Designing a minibinder for an Actinomadura DALR anticodon-binding domain-containing protein

Target sequence: MRYAFARAAAVGRRARDFGMRGGRPVGLERPEEQALLALLGEMPGWARHGELSGFLVRLADGFHDVYERCPALPQGEEKPGAVHAARITLAEAARIALSNGLKMIGEIPRERL

Starting binder: ALETLEKLLEKYKDKSSDERAAVIIMFFFALDAAGNPEDFTKKNQKKLEKEVEKVINNFDDDEAFDDFLDFDTN

Folding the sequences together gives this model.
Amino acid sequence: MRYAFARAAAVGRRARDFGMRGGRPVGLERPEEQALLALLGEMPGWARHGELSGFLVRLADGFHDVYERCPALPQGEEKPGAVHAARITLAEAARIALSNGLKMIGEIPRERL
Amino acid sequence: ALETLEKLLEKYKDKSSDERAAVIIMFFFALDAAGNPEDFTKKNQKKLEKEVEKVINNFDDDEAFDDFLDFDTN
Repeated sequence: MRYAFARAAAVGRRARDFGMRGGRPVGLERPEEQALLALLGEMPGWARHGELSGFLVRLADGFHDVYERCPALPQGEEKPGAVHAARITLAEAARIALSNGLKMIGEIPRERL
Repeated sequence: ALETLEKLLEKYKDKSSDERAAVIIMFFFALDAAGNPEDFTKKNQKKLEKEVEKVINNFDDDEAFDDFLDFDTN
């Protein structure tokens, strides 16, 4: 979990160093991107069923696939475009979900809601 | 907090995949702005609902989403 969190945070740091910022989540058509978005949208259901630990494992794996296959920063001579801005906001959303999911696990195991 | 995401996704379930992606991302940014999940109040929910409506209604305009991204920083 912490490894995926560190990678998500690194996307934000690299974007700032590159002078890039997040933007509208448009053009996230890769299967890896769609899977990550679906996971993010499913987080409430996983939490309701007491499966949040398993969810975080899946979220970390889904983010890893995006990180490896859908780089948020331009590669080689590639120029920054709308899809890179969208990937930055997606990566940030994943970081927030991981961070808050970890906080919820620290609260939930003693008392099932 | 997470119930807010469910509500928004149900409300906008008939929108495009890009619009639904924006809803999801906006929720998590708002959650981050609250600092902790237990600090996400009804006030945060109502503010987010208004911001999502603005973005979805003006989805062809970058400015609405960019305003949302800048709002929580001052």

All structures and outcomes here are computed predictions, not experimental measurements.

Step 1. With the starting binder as the template, how would N36Q, F65K and D66K change predicted engagement with the target?

Result: They leave it about unchanged, so the template stays. Binder loop residue 36 loses its hydrogen bond to target K103. In helix 4, F65 lies against target G23, R24 and P25, whereas lysine keeps only R24, and position 66 makes no steady contact either way. Salt bridges to target R21 and R24 disappear, perhaps offset by new hydrogen bonds to target Q34 and G27.

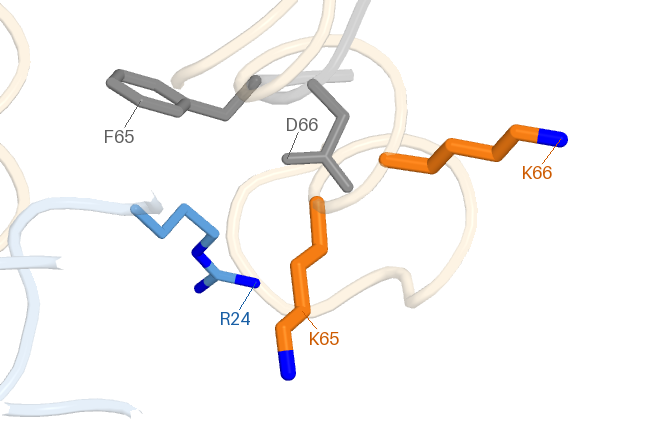
F65K and D66K near target R24, with old side chains gray, new ones orange and target residues blue. The close-ups each come from a single predicted structure, whose polar contacts are dashed; the description keeps to bonds found in a majority of the models.

Step 2. Does I24V reduce the binder's predicted hold on the target?

Result: No, the hold is essentially unaffected, and I24 stays. This helix 2 isoleucine rests on target L40 and G41. The shorter valine keeps only L40, suggesting that the reach to G41 is dispensable.

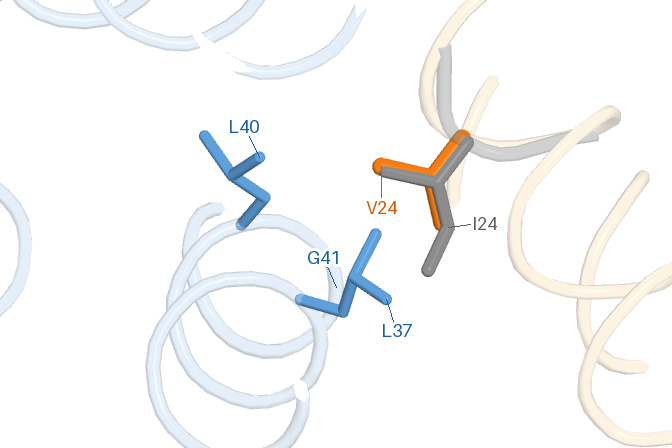
I24V with target L37, L40 and G41.

Step 3. Is it true that D62E would leave predicted binding unaffected?

Result: Yes, essentially, and the template stays. In helix 4, D62 forms a salt bridge with target R24. The longer glutamate only grazes that arginine, so the bridge seems to contribute little.

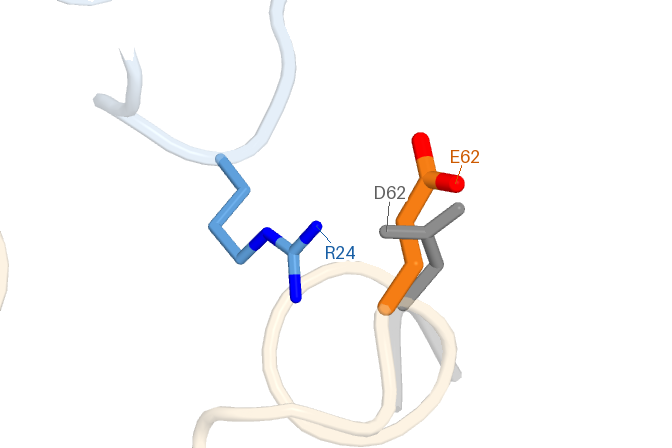
D62E beside target R24.

Step 4. Compare the L9Q variant with the template: which is predicted to bind more tightly?

Result: Neither; they look equivalent, and the replacement is not adopted. L9, in helix 1, sits against target G41. Glutamine keeps that contact and hydrogen-bonds to the glycine's backbone, with no clear net benefit.

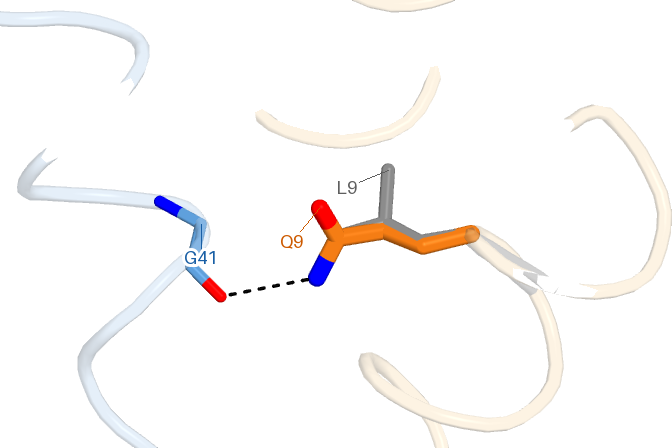
L9Q beside target G41.

Step 5. Do L9Q, F28D and F29Y make the binder stick better in the model?

Result: No, predicted binding stays roughly where it was, as does the template. Q9 again bonds to target G41. In helix 2, F28 covers target L40, M43, A93, I96 and A97, while aspartate reaches only A93 and I96. Tyrosine at 29 keeps target T89 and E92 but loses A93 and I96. The contacts do not explain why shedding so much hydrophobic packing is tolerated.

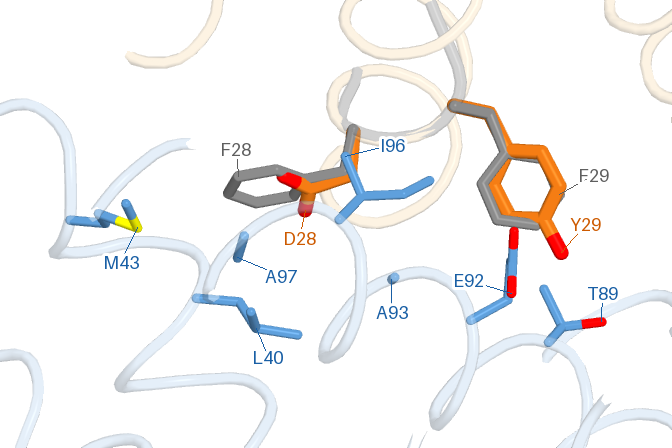
F28D and F29Y with target L40, M43, T89, E92, A93, I96 and A97.

Step 6. How would L9Q and E38F change predicted engagement?

Result: They strengthen it, and this variant becomes the template. Q9 bonds to the backbone of target G41. Loop residue E38 has no steady contact, but phenylalanine settles against target M43, P44, N100 and M104, while binder L2 shifts from the two methionines to target R48. Since L9Q alone was neutral, the gain probably comes from the ring covering this largely nonpolar patch.

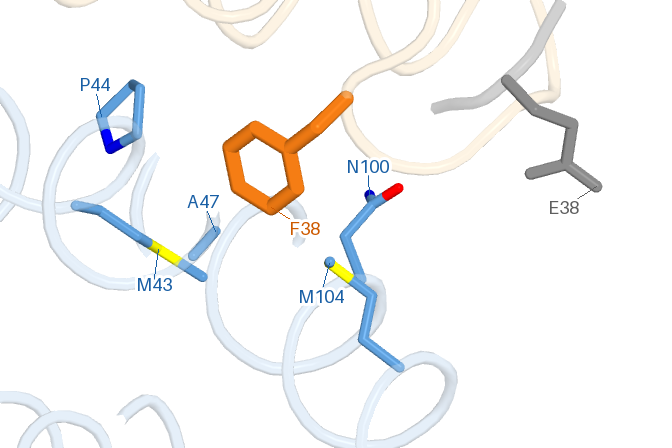
E38F with target M43, P44, A47, N100 and M104.

Step 7. Does E3D reduce the predicted hold?

Result: No, the hold becomes firmer, and D3 joins the template. Both acids only brush target R48 from helix 1, so the contacts leave the gain unexplained.

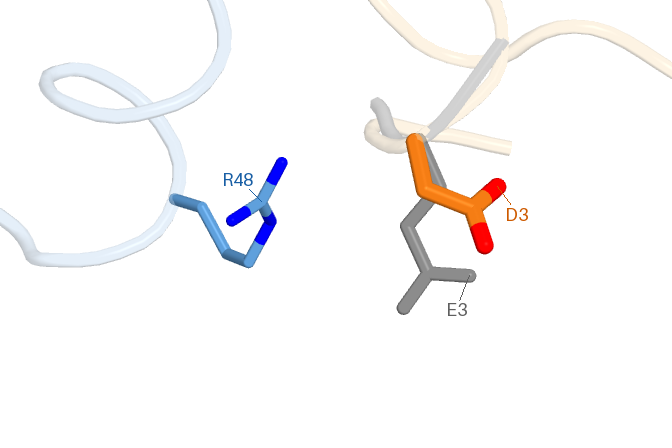
E3D near target R48.

Step 8. Is it true that T73F would leave predicted binding unaffected?

Result: No, it rises, and F73 is carried forward. Near the binder's C-terminus, neither threonine nor phenylalanine touches the target steadily, so the contacts offer no reason.

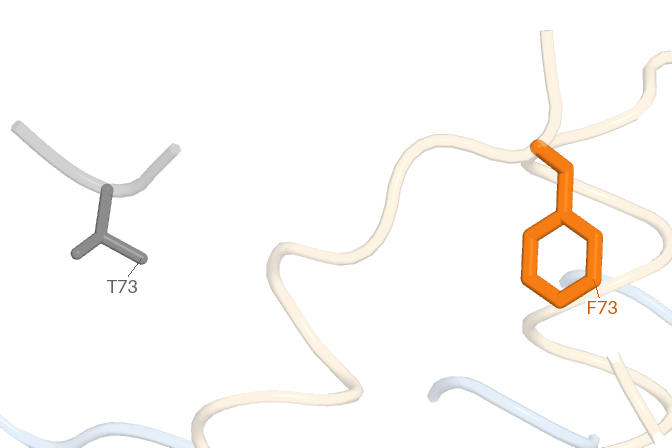
T73F, with no target residue close enough to draw.

Step 9. Compare the variant carrying F38E, I56L and F59W with the template: which is predicted to bind more tightly?

Result: The template does, by a wide margin, and is kept. Glutamate at 38 gives up the ring's contacts with target M43, N100 and M104. Position 56, in helix 3, stays out of contact, and loop residue W59 retains the contacts of F59 with target R24 and V26. Losing F38 is the likeliest cause, consistent with step 6, though it is not isolated here.

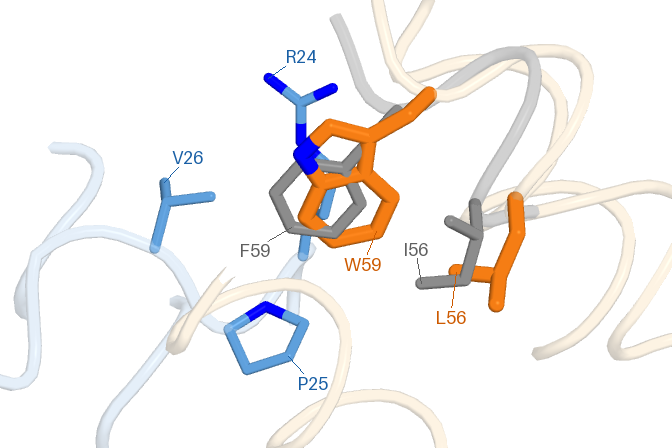
F59W and I56L with target R24, P25 and V26.

Step 10. Do D14N and D61N make the binder stick better in the model?

Result: No, they make predicted binding far worse and are rejected. Each removes a negative charge from a binder loop. Before and after, position 14 has no steady contact and 61 only skims target R24. Elsewhere, binder S17, F27 and F38 lose contacts with target Q34, P44 and M43 respectively, hinting at an indirect effect.

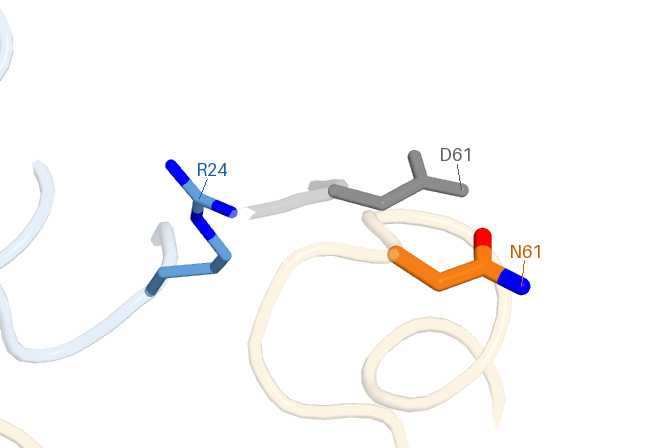
D61N near target R24.

Step 11. How would A1S, F29K and D61N change predicted engagement?

Result: They strengthen it, and all three enter the template. Position 1 remains out of contact, and 61 still just brushes target R24. F29 spreads over target T89, E92, A93 and I96, whereas lysine forms a salt bridge with E92. That charge pairing is a plausible but unisolated source of the gain. D61N is tolerated here, which casts suspicion on D14N, or the pairing, in step 10.

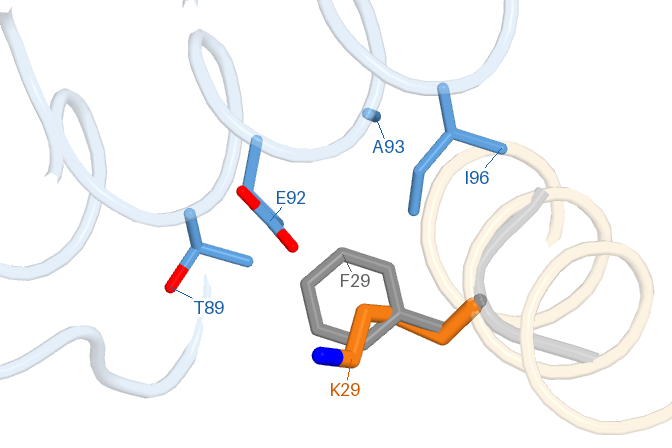
F29K with target T89, E92, A93 and I96.

Step 12. Do A21V, L31E and P37E reduce the predicted hold?

Result: Yes, sharply, so the template stays. In helix 2, valine at 21 meets target P25 and L37 just as alanine does. L31 grazes target N100, and E31 grazes I96 as well, while loop position 37 loses its faint touch on N100. Contacts with target Q34, G41 and R48 are lost elsewhere. Crowding at 21 or charge near the nonpolar I96 could be responsible, but the replacements cannot be separated.

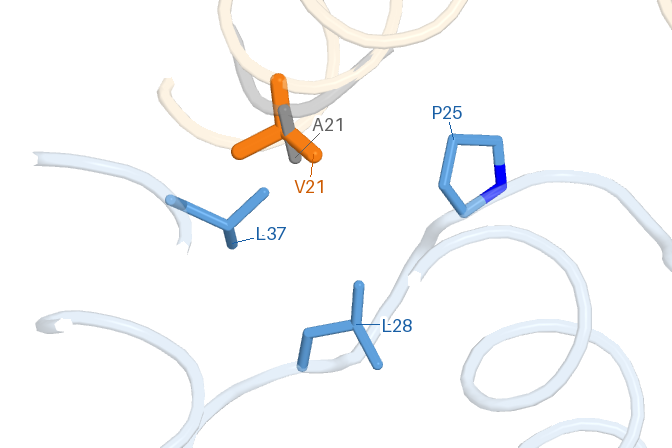
A21V with target P25, L28 and L37.

Step 13. Is it true that D18T and N36K would leave predicted binding unaffected?

Result: No, it drops, and neither is kept. In helix 2, D18 rests on target V26 and hydrogen-bonds to the backbone of G27. Threonine keeps only V26, and neighboring binder S17 loses its bond to target Q34. Position 36 loses a marginal contact with target N100. The missing hydrogen bonds seem the likelier cause.

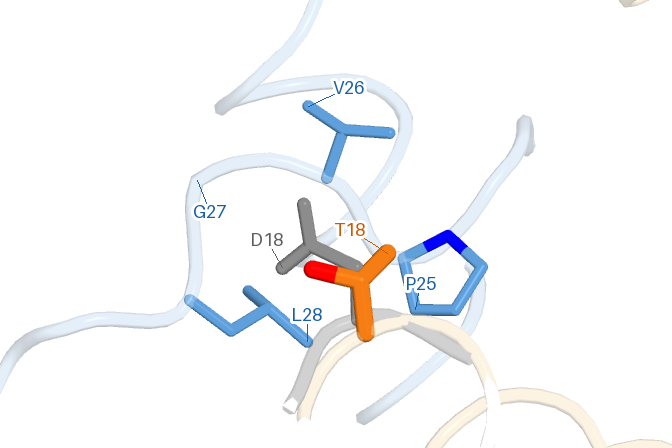
D18T with target P25, V26, G27 and L28.

Step 14. Compare the D62W variant with the template: which is predicted to bind more tightly?

Result: The template does, so D62 stays. Tryptophan trades the salt bridge to target R24 for packing against G23 and R24. Since D62E gave up that bridge harmlessly, the trouble may be bulk or the loss of negative charge beside this arginine-bearing loop.

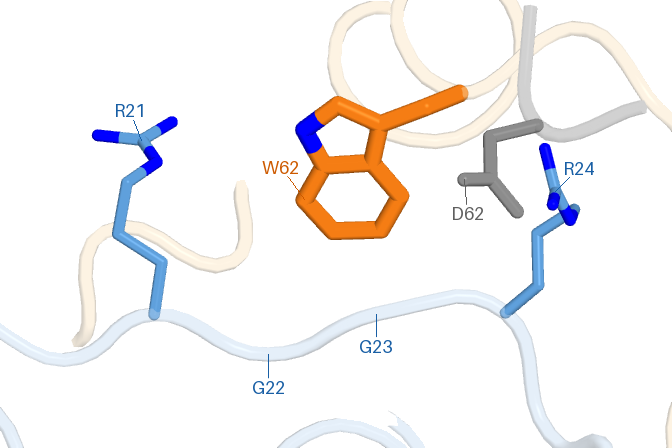
D62W with target R21, G22, G23 and R24.

Step 15. Does L2Q make the binder stick better in the model?

Result: No, it makes predicted binding worse and is discarded. Near the binder's N-terminus, L2 lies along target R48 and hydrogen-bonds to it through its own backbone. Glutamine loses both contacts, suggesting that leucine's nonpolar packing holds the backbone in position.

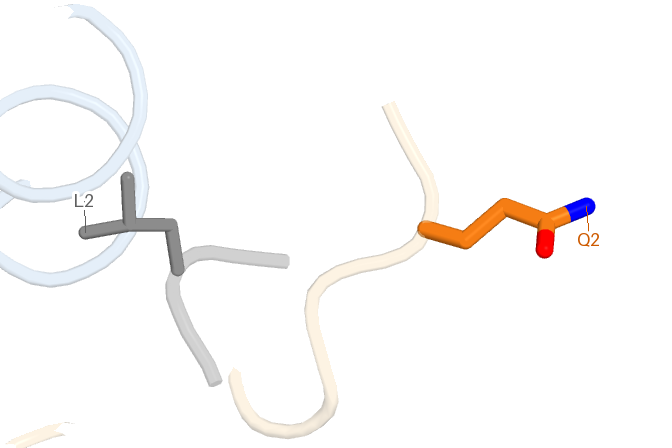
L2Q, with no target residue near enough to draw.

Step 16. How would K29M, D32L and D66H change predicted engagement?

Result: They weaken it, and the template stands. M29 touches target T89 and E92 but cannot form lysine's salt bridge. In helix 2, L32 keeps target I96 and removes a like-charge clash with E92, but loses the bridge to R95. Position 66 only skims the target loop around G23 either way. Losing both bridges plausibly explains the drop, though no replacement is isolated.

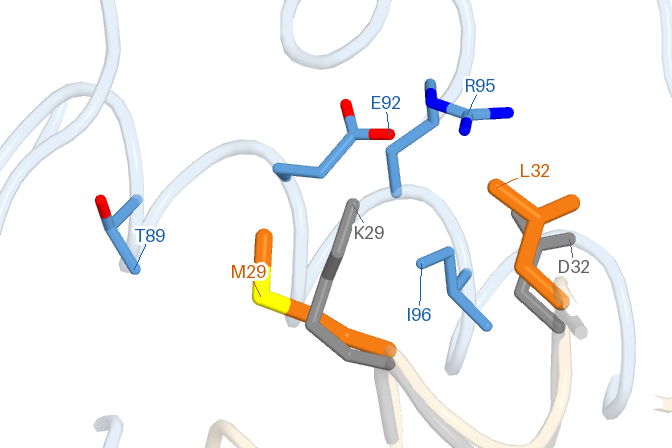
D32L and K29M with target T89, E92, R95 and I96.

The best design comes from step 11 and carries A1S, E3D, L9Q, F29K, E38F, D61N and T73F. It is predicted to bind far better than the start, with a confidently modelled interface.

Final binder: SLDTLEKLQEKYKDKSSDERAAVIIMFFKALDAAGNPFDFTKKNQKKLEKEVEKVINNFDNDEAFDDFLDFDFN

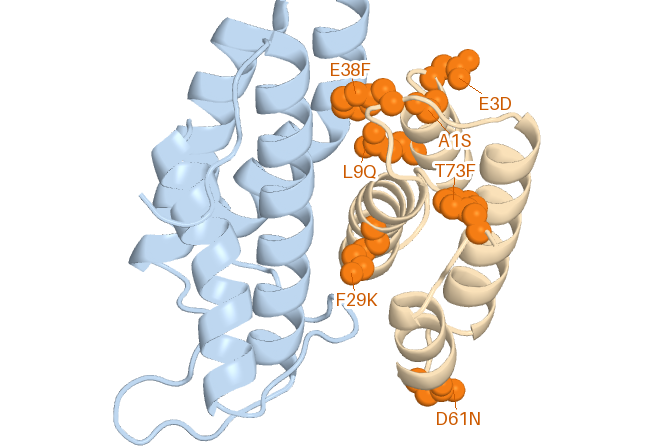
The final complex, with the target pale blue, the binder pale orange and side chains that differ from the start as orange spheres.

The predictions favor an aromatic ring at binder 38 over the target's M43, P44 and M104 patch, and leucine at 2 against target R48. Binder A21, I24, I25 and F28 form a nonpolar center over target P25, L37, L40 and A93, although 24 and 28 tolerate smaller side chains. Around it, the favored designs pair binder K29 with target E92, D32 with R95, and D18 with the G27 backbone, and keep an acid at 62 near R24. D3 and F73 help for reasons the contacts do not reveal.

The predictions disfavor glutamine at 2, tryptophan at 62 and, less certainly, glutamate at 38. Removing the acids at 14, 18 or 32, or combining A21V, L31E and P37E, also looks risky, though that evidence comes only from grouped replacements.